Student: The target is the HGH1 homolog from Sordariomycetes: MPTELEELVGFIADPKPEIRALATEHLIPYSTSQPDIFKVESYKPVKNLKLLIRDNPKIAEHVITILINLAADRDVLEILATDDKFLDEILRQIIVSKRIHYSVPMS

The starting minibinder is: MSISERVLRHLKKAFEKLAADEGEVEMDETPEGAKRALERMRRVAERSGGESRRRAALIPVRFIELMLEILEEEERRAA

Computed backbone of the complex, before any changes:
Amino acid sequence: MPTELEELVGFIADPKPEIRALATEHLIPYSTSQPDIFKVESYKPVKNLKLLIRDNPKIAEHVITILINLAADRDVLEILATDDKFLDEILRQIIVSKRIHYSVPMS
Amino acid sequence: MSISERVLRHLKKAFEKLAADEGEVEMDETPEGAKRALERMRRVAERSGGESRRRAALIPVRFIELMLEILEEEERRAA
Repeated sequence: MPTELEELVGFIADPKPEIRALATEHLIPYSTSQPDIFKVESYKPVKNLKLLIRDNPKIAEHVITILINLAADRDVLEILATDDKFLDEILRQIIVSKRIHYSVPMS
Repeated sequence: MSISERVLRHLKKAFEKLAADEGEVEMDETPEGAKRALERMRRVAERSGGESRRRAALIPVRFIELMLEILEEEERRAA
């Protein structure tokens, strides 16, 4: 039977955006306190989080915060820093904020 | 190529795209040049309007800054 934390991590990939938003918001403190839960299944939670940086901006903000905290681990840092598509997208979000596009929300 | 060189290359590409309309100086492919480019991006983000938009724009800047600092520290310790 999965723990509550394991269930929350599973919700990263949930098809309903309100469930993903809840999970990513509440996972932020655990990215510092229990980072190993994000490394299960060959880092599947990290890989799922990478997909969410293109999600709606509230979810993307939470996800990037989690990934910042996890990048203190060298193995996670390497996964992120060697992914060209991830690097392009994270940097695109900086550029888009200058141009005031709807891909970076006001709220 | 090293991980830090990969990150610097991507940052340089993004910065030059950002600067293309403004005739800005090219980013030096060094940690120091990257930090200056990120500081410029941070200042632009801080002028983006409301608090929520500013915060959303600054999270990616902070991510790249911390990534570079970690990689630099590891390189110094390995030397």

Where do they meet?

Tutor: Mainly along the binder's first and third helices, which cover a helical target surface of hydrophobic residues flanked by charges. All structures and outcomes here are computed, not measured. Each step mutates the parent, the best binder so far.

Student: Suppose someone mutates Ala56 to Ile. Is that an upgrade?

Tutor: No, it is predicted to be a wash, so the parent stays. On the third helix, alanine has no steady partner, while isoleucine reaches target Pro57. Elsewhere, gains and losses may cancel.

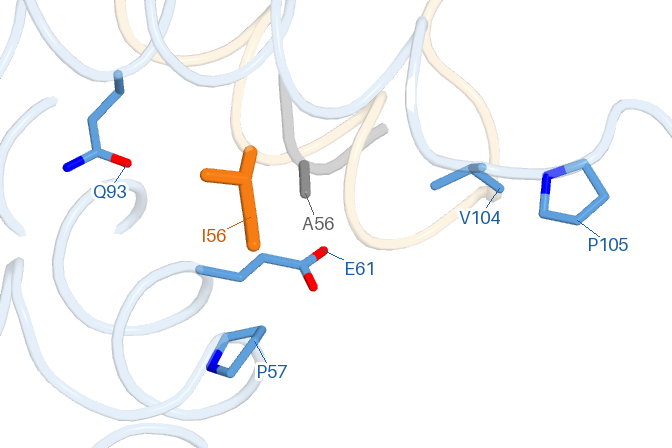
Ala56 to Ile, with the old side chain gray, the new one orange, and target residues including Pro57 blue. Throughout, dashed lines are the polar contacts of just the one model drawn; the text follows the consensus of the predictions, so the two can differ.

Student: Claim: His10 to Asp makes a better binder. Agree or disagree?

Tutor: Disagree; predicted binding is far worse. This first-helix histidine hydrogen-bonds to target Asp84 and Asp88. Aspartate probably repels both, and the variant has no reliable placement.

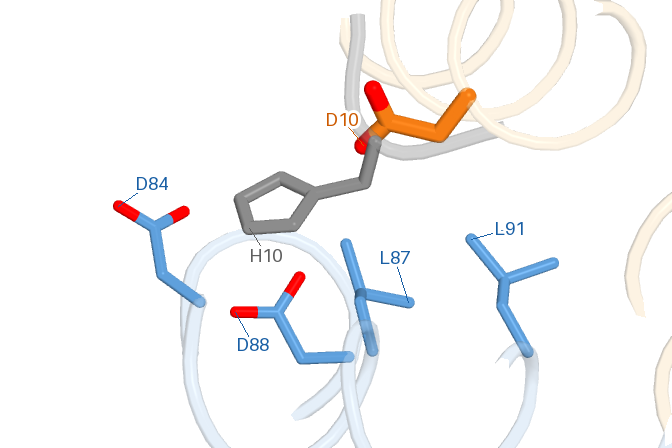
His10 to Asp beside target Asp84, Leu87 and Asp88.

Student: Does Lys17 to Glu damage the interface?

Tutor: No, predicted binding benefits greatly, and this becomes the parent. The first-helix lysine only grazes target Ile95 and Arg99, whereas glutamate rests against Ile95. A negative charge plausibly suits the nearby target arginines better.

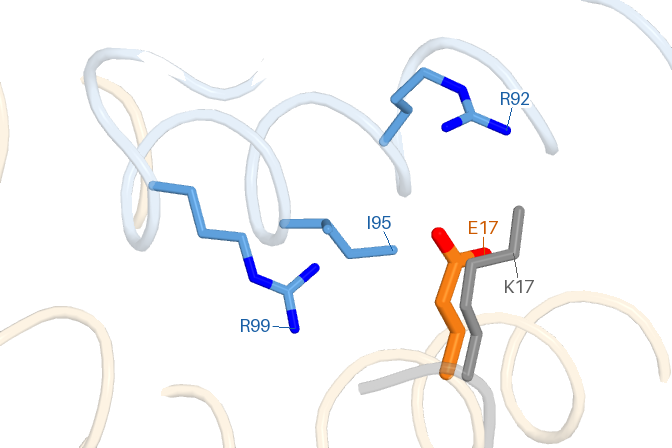
Lys17 to Glu near target Arg92, Ile95 and Arg99.

Student: How do Met41 to Gln and Arg55 to Leu change engagement?

Tutor: They greatly weaken modelled engagement, leaving the binder's placement uncertain. In the parent, second-helix Met41 touches target Ile94, and third-helix Arg55 forms a salt bridge with target Glu61. Either the added polarity or the lost charge could be responsible.

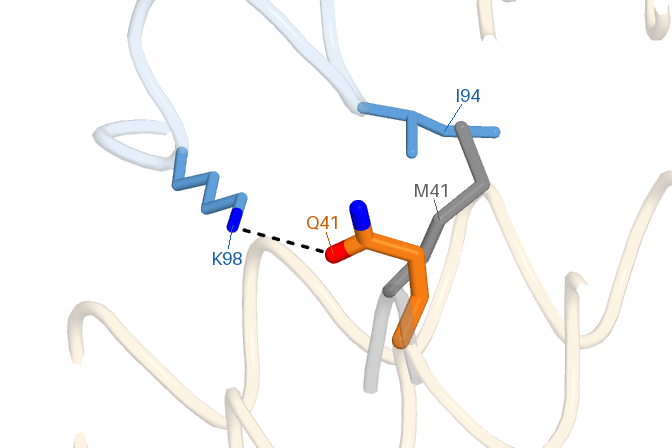
Met41 to Gln with target Ile94 and Lys98.

Student: Would Val61 to Trp with Ile70 to Leu count as affinity maturation?

Tutor: No, predicted affinity erodes sharply. These third-helix positions keep their respective target partners, Ile94 and Leu77, but binder Met67 and Leu71 lose packing. Tryptophan's bulk may displace the helix, though neither mutation is isolated.

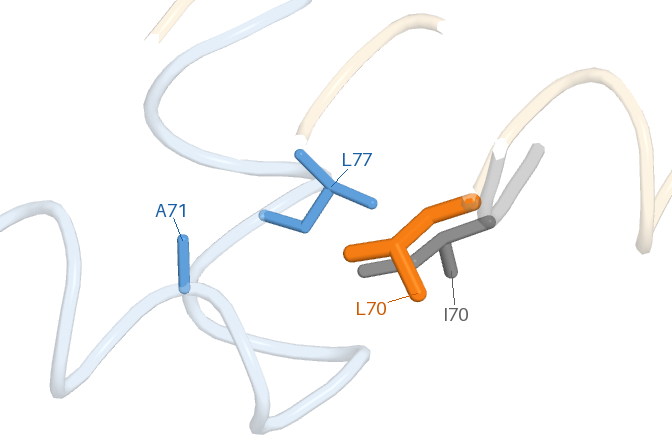
Ile70 to Leu beside target Ala71 and Leu77.

Student: Does Arg55 to His with Ile70 to Trp gain or lose affinity?

Tutor: It loses predicted affinity. Histidine trades the salt bridge to target Glu61 for a hydrogen bond. Tryptophan keeps target Leu77 and adds Ala71 and Ala72, while binder Leu66 leaves target Ile68. Extra contacts at one position don't guarantee an overall gain.

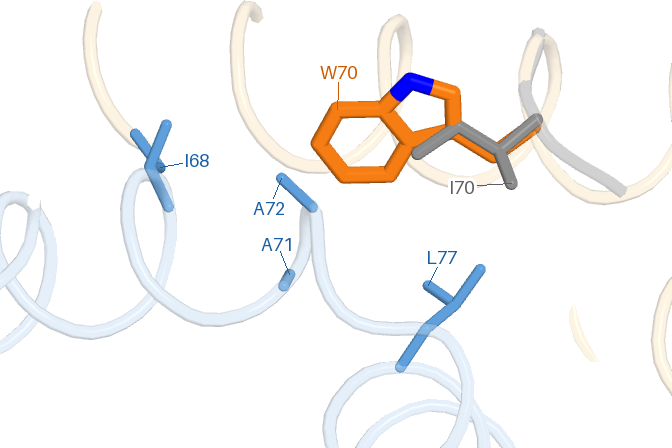
Ile70 to Trp near target Ala71, Ala72 and Leu77.

Student: Suppose we take Ile3 to Lys and Leu71 to Gln. An upgrade?

Tutor: No, a large predicted downgrade, with no dependable bound arrangement. First-helix Ile3 normally lies against target Glu78, Ala81 and Thr82, and third-helix Leu71 against target Leu77. Polar replacements probably spoil one or both patches.

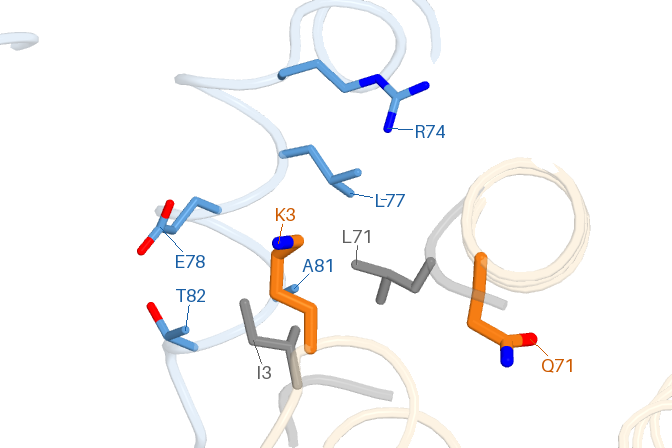
Ile3 to Lys and Leu71 to Gln around target Leu77, Glu78 and Thr82.

Student: Claim: His10 to Val with Phe63 to Leu beats the parent. Agree?

Tutor: Disagree; it is expected to bind far worse, and its position is unresolved. Valine cannot make histidine's hydrogen bonds. On the third helix, leucine may underfill the target pocket of Leu67, Ile68, Leu80, Phe86 and Ile90. Their effects can't be separated.

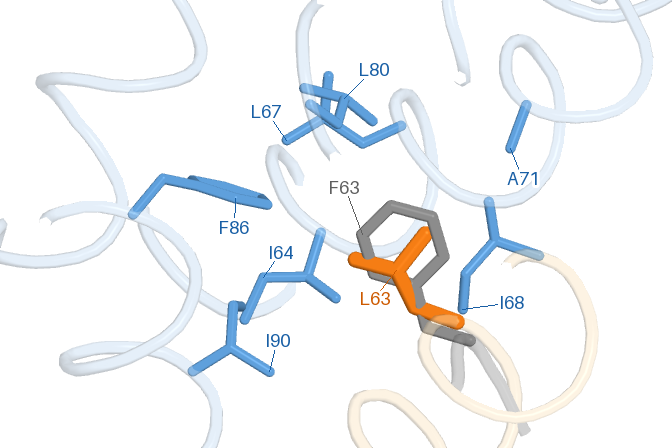
Phe63 to Leu among target Leu67, Ile68, Leu80 and Phe86.

Student: Does Arg55 to Phe harm the interface?

Tutor: Yes, predicted binding suffers badly. The ring only brushes target Glu61, where arginine makes a salt bridge. Positive charge seems important here, consistent with the paired mutations involving leucine and histidine.

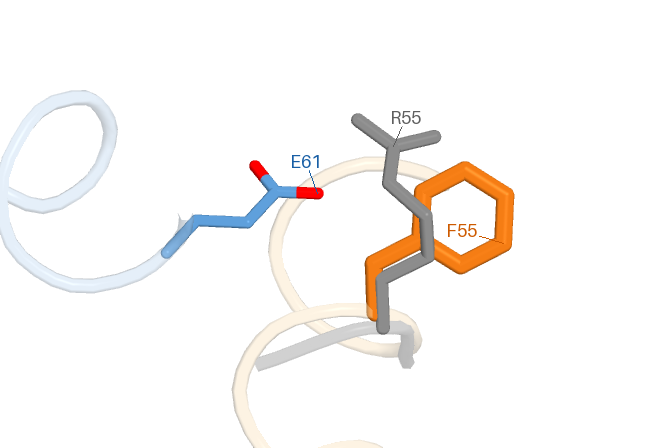
Arg55 to Phe opposite target Glu61.

Student: What does Pro60 to Val do to engagement?

Tutor: It greatly strengthens predicted engagement and is carried forward. Valine keeps proline's target partners, Ile90 and Ile94, and adds Ile64 and Gln93. Binder Ser48 also gains a hydrogen bond to the backbone of target Ser97. Removing proline may regularize the third helix while improving the hydrophobic fit.

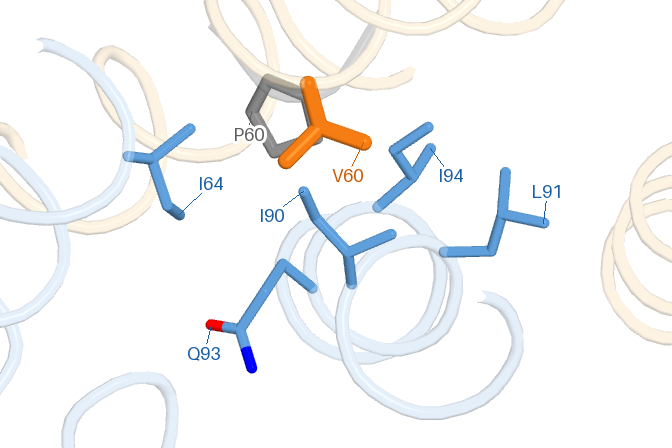
Pro60 to Val among target Ile64, Ile90, Gln93 and Ile94.

Student: Is Val60 to His an affinity-maturing mutation?

Tutor: No, computed affinity falls steeply. Histidine touches the same residues as valine, but contacts elsewhere with target Pro57 and Ile95 are lost. A larger, polar ring probably fits this greasy site poorly.

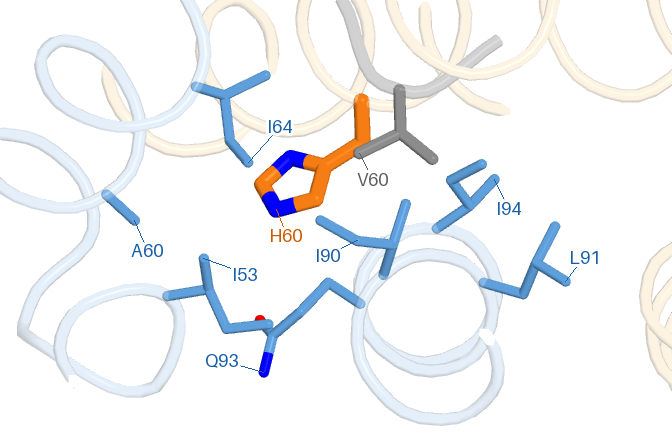
Val60 to His with target Ile64, Ile90 and Ile94.

Student: Does His10 to Phe lose or gain affinity?

Tutor: It loses heavily in the prediction. Phenylalanine meets target Leu87, Ile90 and Leu91 but cannot hydrogen-bond to the aspartates. The binder shifts, and its Lys13 loses the salt bridge to target Asp88. Histidine's polar bonds apparently matter more than simply having a ring.

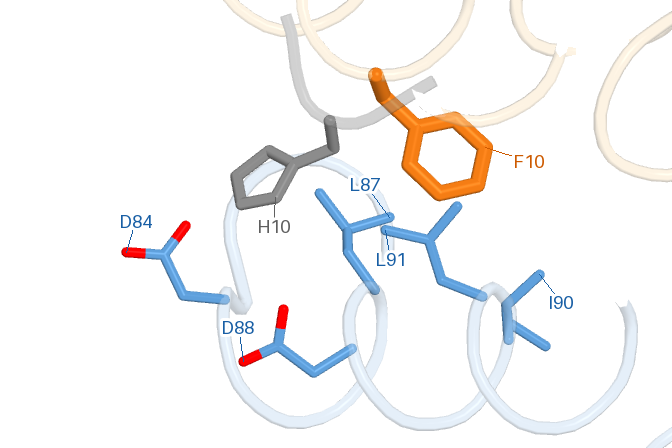
His10 to Phe near target Asp84, Leu87, Asp88 and Leu91.

Student: Suppose the mutation is Phe63 to Ile. Is that an upgrade?

Tutor: No, a large modelled downgrade. Phenylalanine fills its hydrophobic pocket, whereas isoleucine merely skims target Ile68 and Ile90, and the binder moves. The shorter, branched side chain seems to lack the reach.

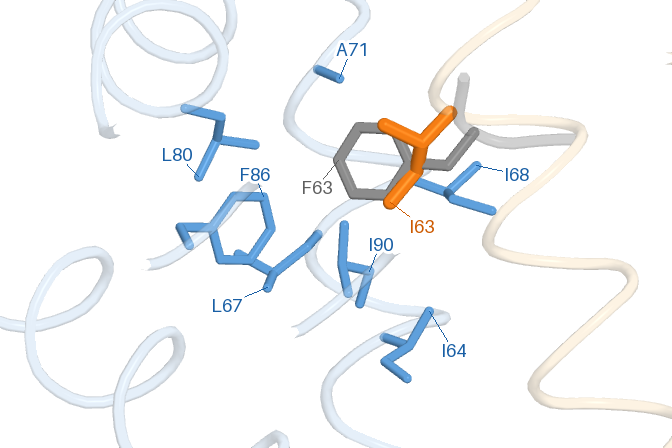
Phe63 to Ile among target Ile68, Leu80, Phe86 and Ile90.

Student: Claim: Arg62 to Leu improves on the parent. Agree or disagree?

Tutor: Disagree; predicted binding is far worse. Third-helix Arg62 leans on target Ile68, and the leucine variant cannot be placed with confidence. That contact alone doesn't explain so large a loss.

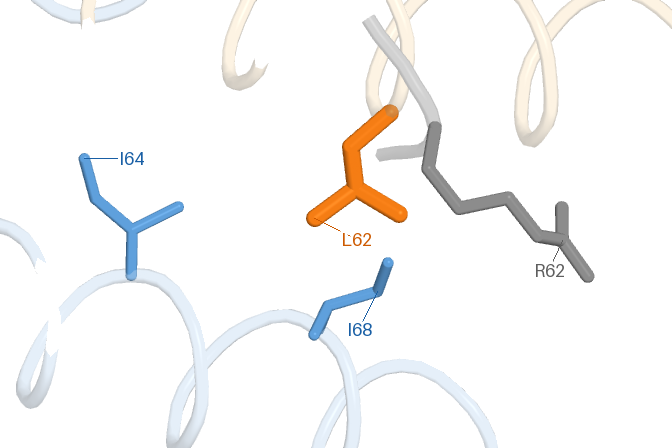
Arg62 to Leu, overlaid on the parent's pose, beside target Ile64 and Ile68.

Student: Does Gly49 to Asp damage the interface?

Tutor: No, binding is expected to hold about level, and the parent stays. The loop glycine scarcely reaches target Ile100 and His101, while aspartate forms a salt bridge with target Arg99. Competition from water may limit that bridge's value.

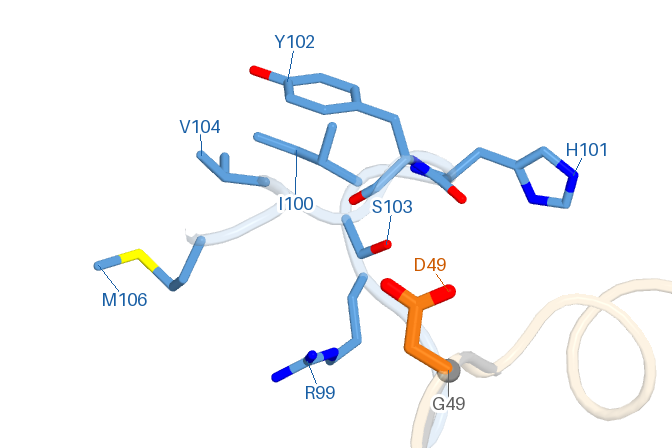
Gly49 to Asp near target Arg99, Ile100 and His101.

Student: How do Gly50 to Leu and Ser52 to Asp affect engagement?

Tutor: They strengthen predicted engagement, and both are kept. In the loop, glycine grazes target Ile100, and leucine just brushes target His101 and Tyr102. On the third helix, aspartate retains serine's contact with target Pro57 and adds Lys58. Charge attraction may help, but neither mutation can take sole credit.

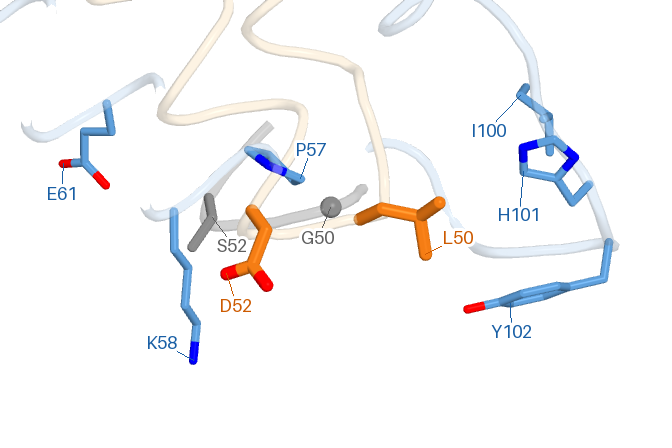
Ser52 to Asp and Gly50 to Leu with target Pro57, Lys58, His101 and Tyr102.

Student: Which design ranks best overall?

Tutor: The one combining Lys17 to Glu, Gly50 to Leu, Ser52 to Asp and Pro60 to Val: MSISERVLRHLKKAFEELAADEGEVEMDETPEGAKRALERMRRVAERSGLEDRRRAALIVVRFIELMLEILEEEERRAA

Its predicted binding is far better than the starting design's. Its interface is confidently modelled and includes a salt bridge from binder Glu17 to target Arg92.

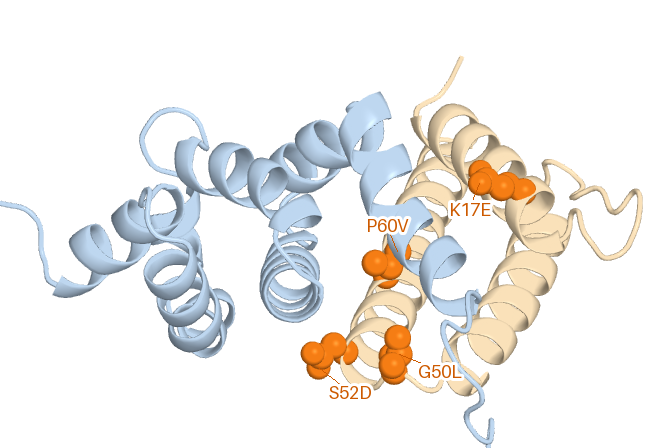
The final complex, with the target pale blue, the binder pale orange, and side chains differing from the start as orange spheres.

Student: What does this target want from a binder?

Tutor: The predictions favor a closely fitted hydrophobic third helix, with an aromatic ring at binder position 63 and a compact, nonpolar valine at 60. Around that core they favor complementary polar groups: His10 for target Asp84 and Asp88, Arg55 for target Glu61, and Glu17 near target Arg92. Binder Arg62 is worth keeping, though the reason is unclear.

On the weaker evidence of paired mutations, they also favor the binder's Leu50 with Asp52, and retaining its hydrophobic Ile3, Met41, Val61, Ile70 and Leu71. They argue against an acidic or purely hydrophobic side chain at binder position 10, losing the charge at 55, proline or histidine at 60, and a smaller aliphatic side chain at 63.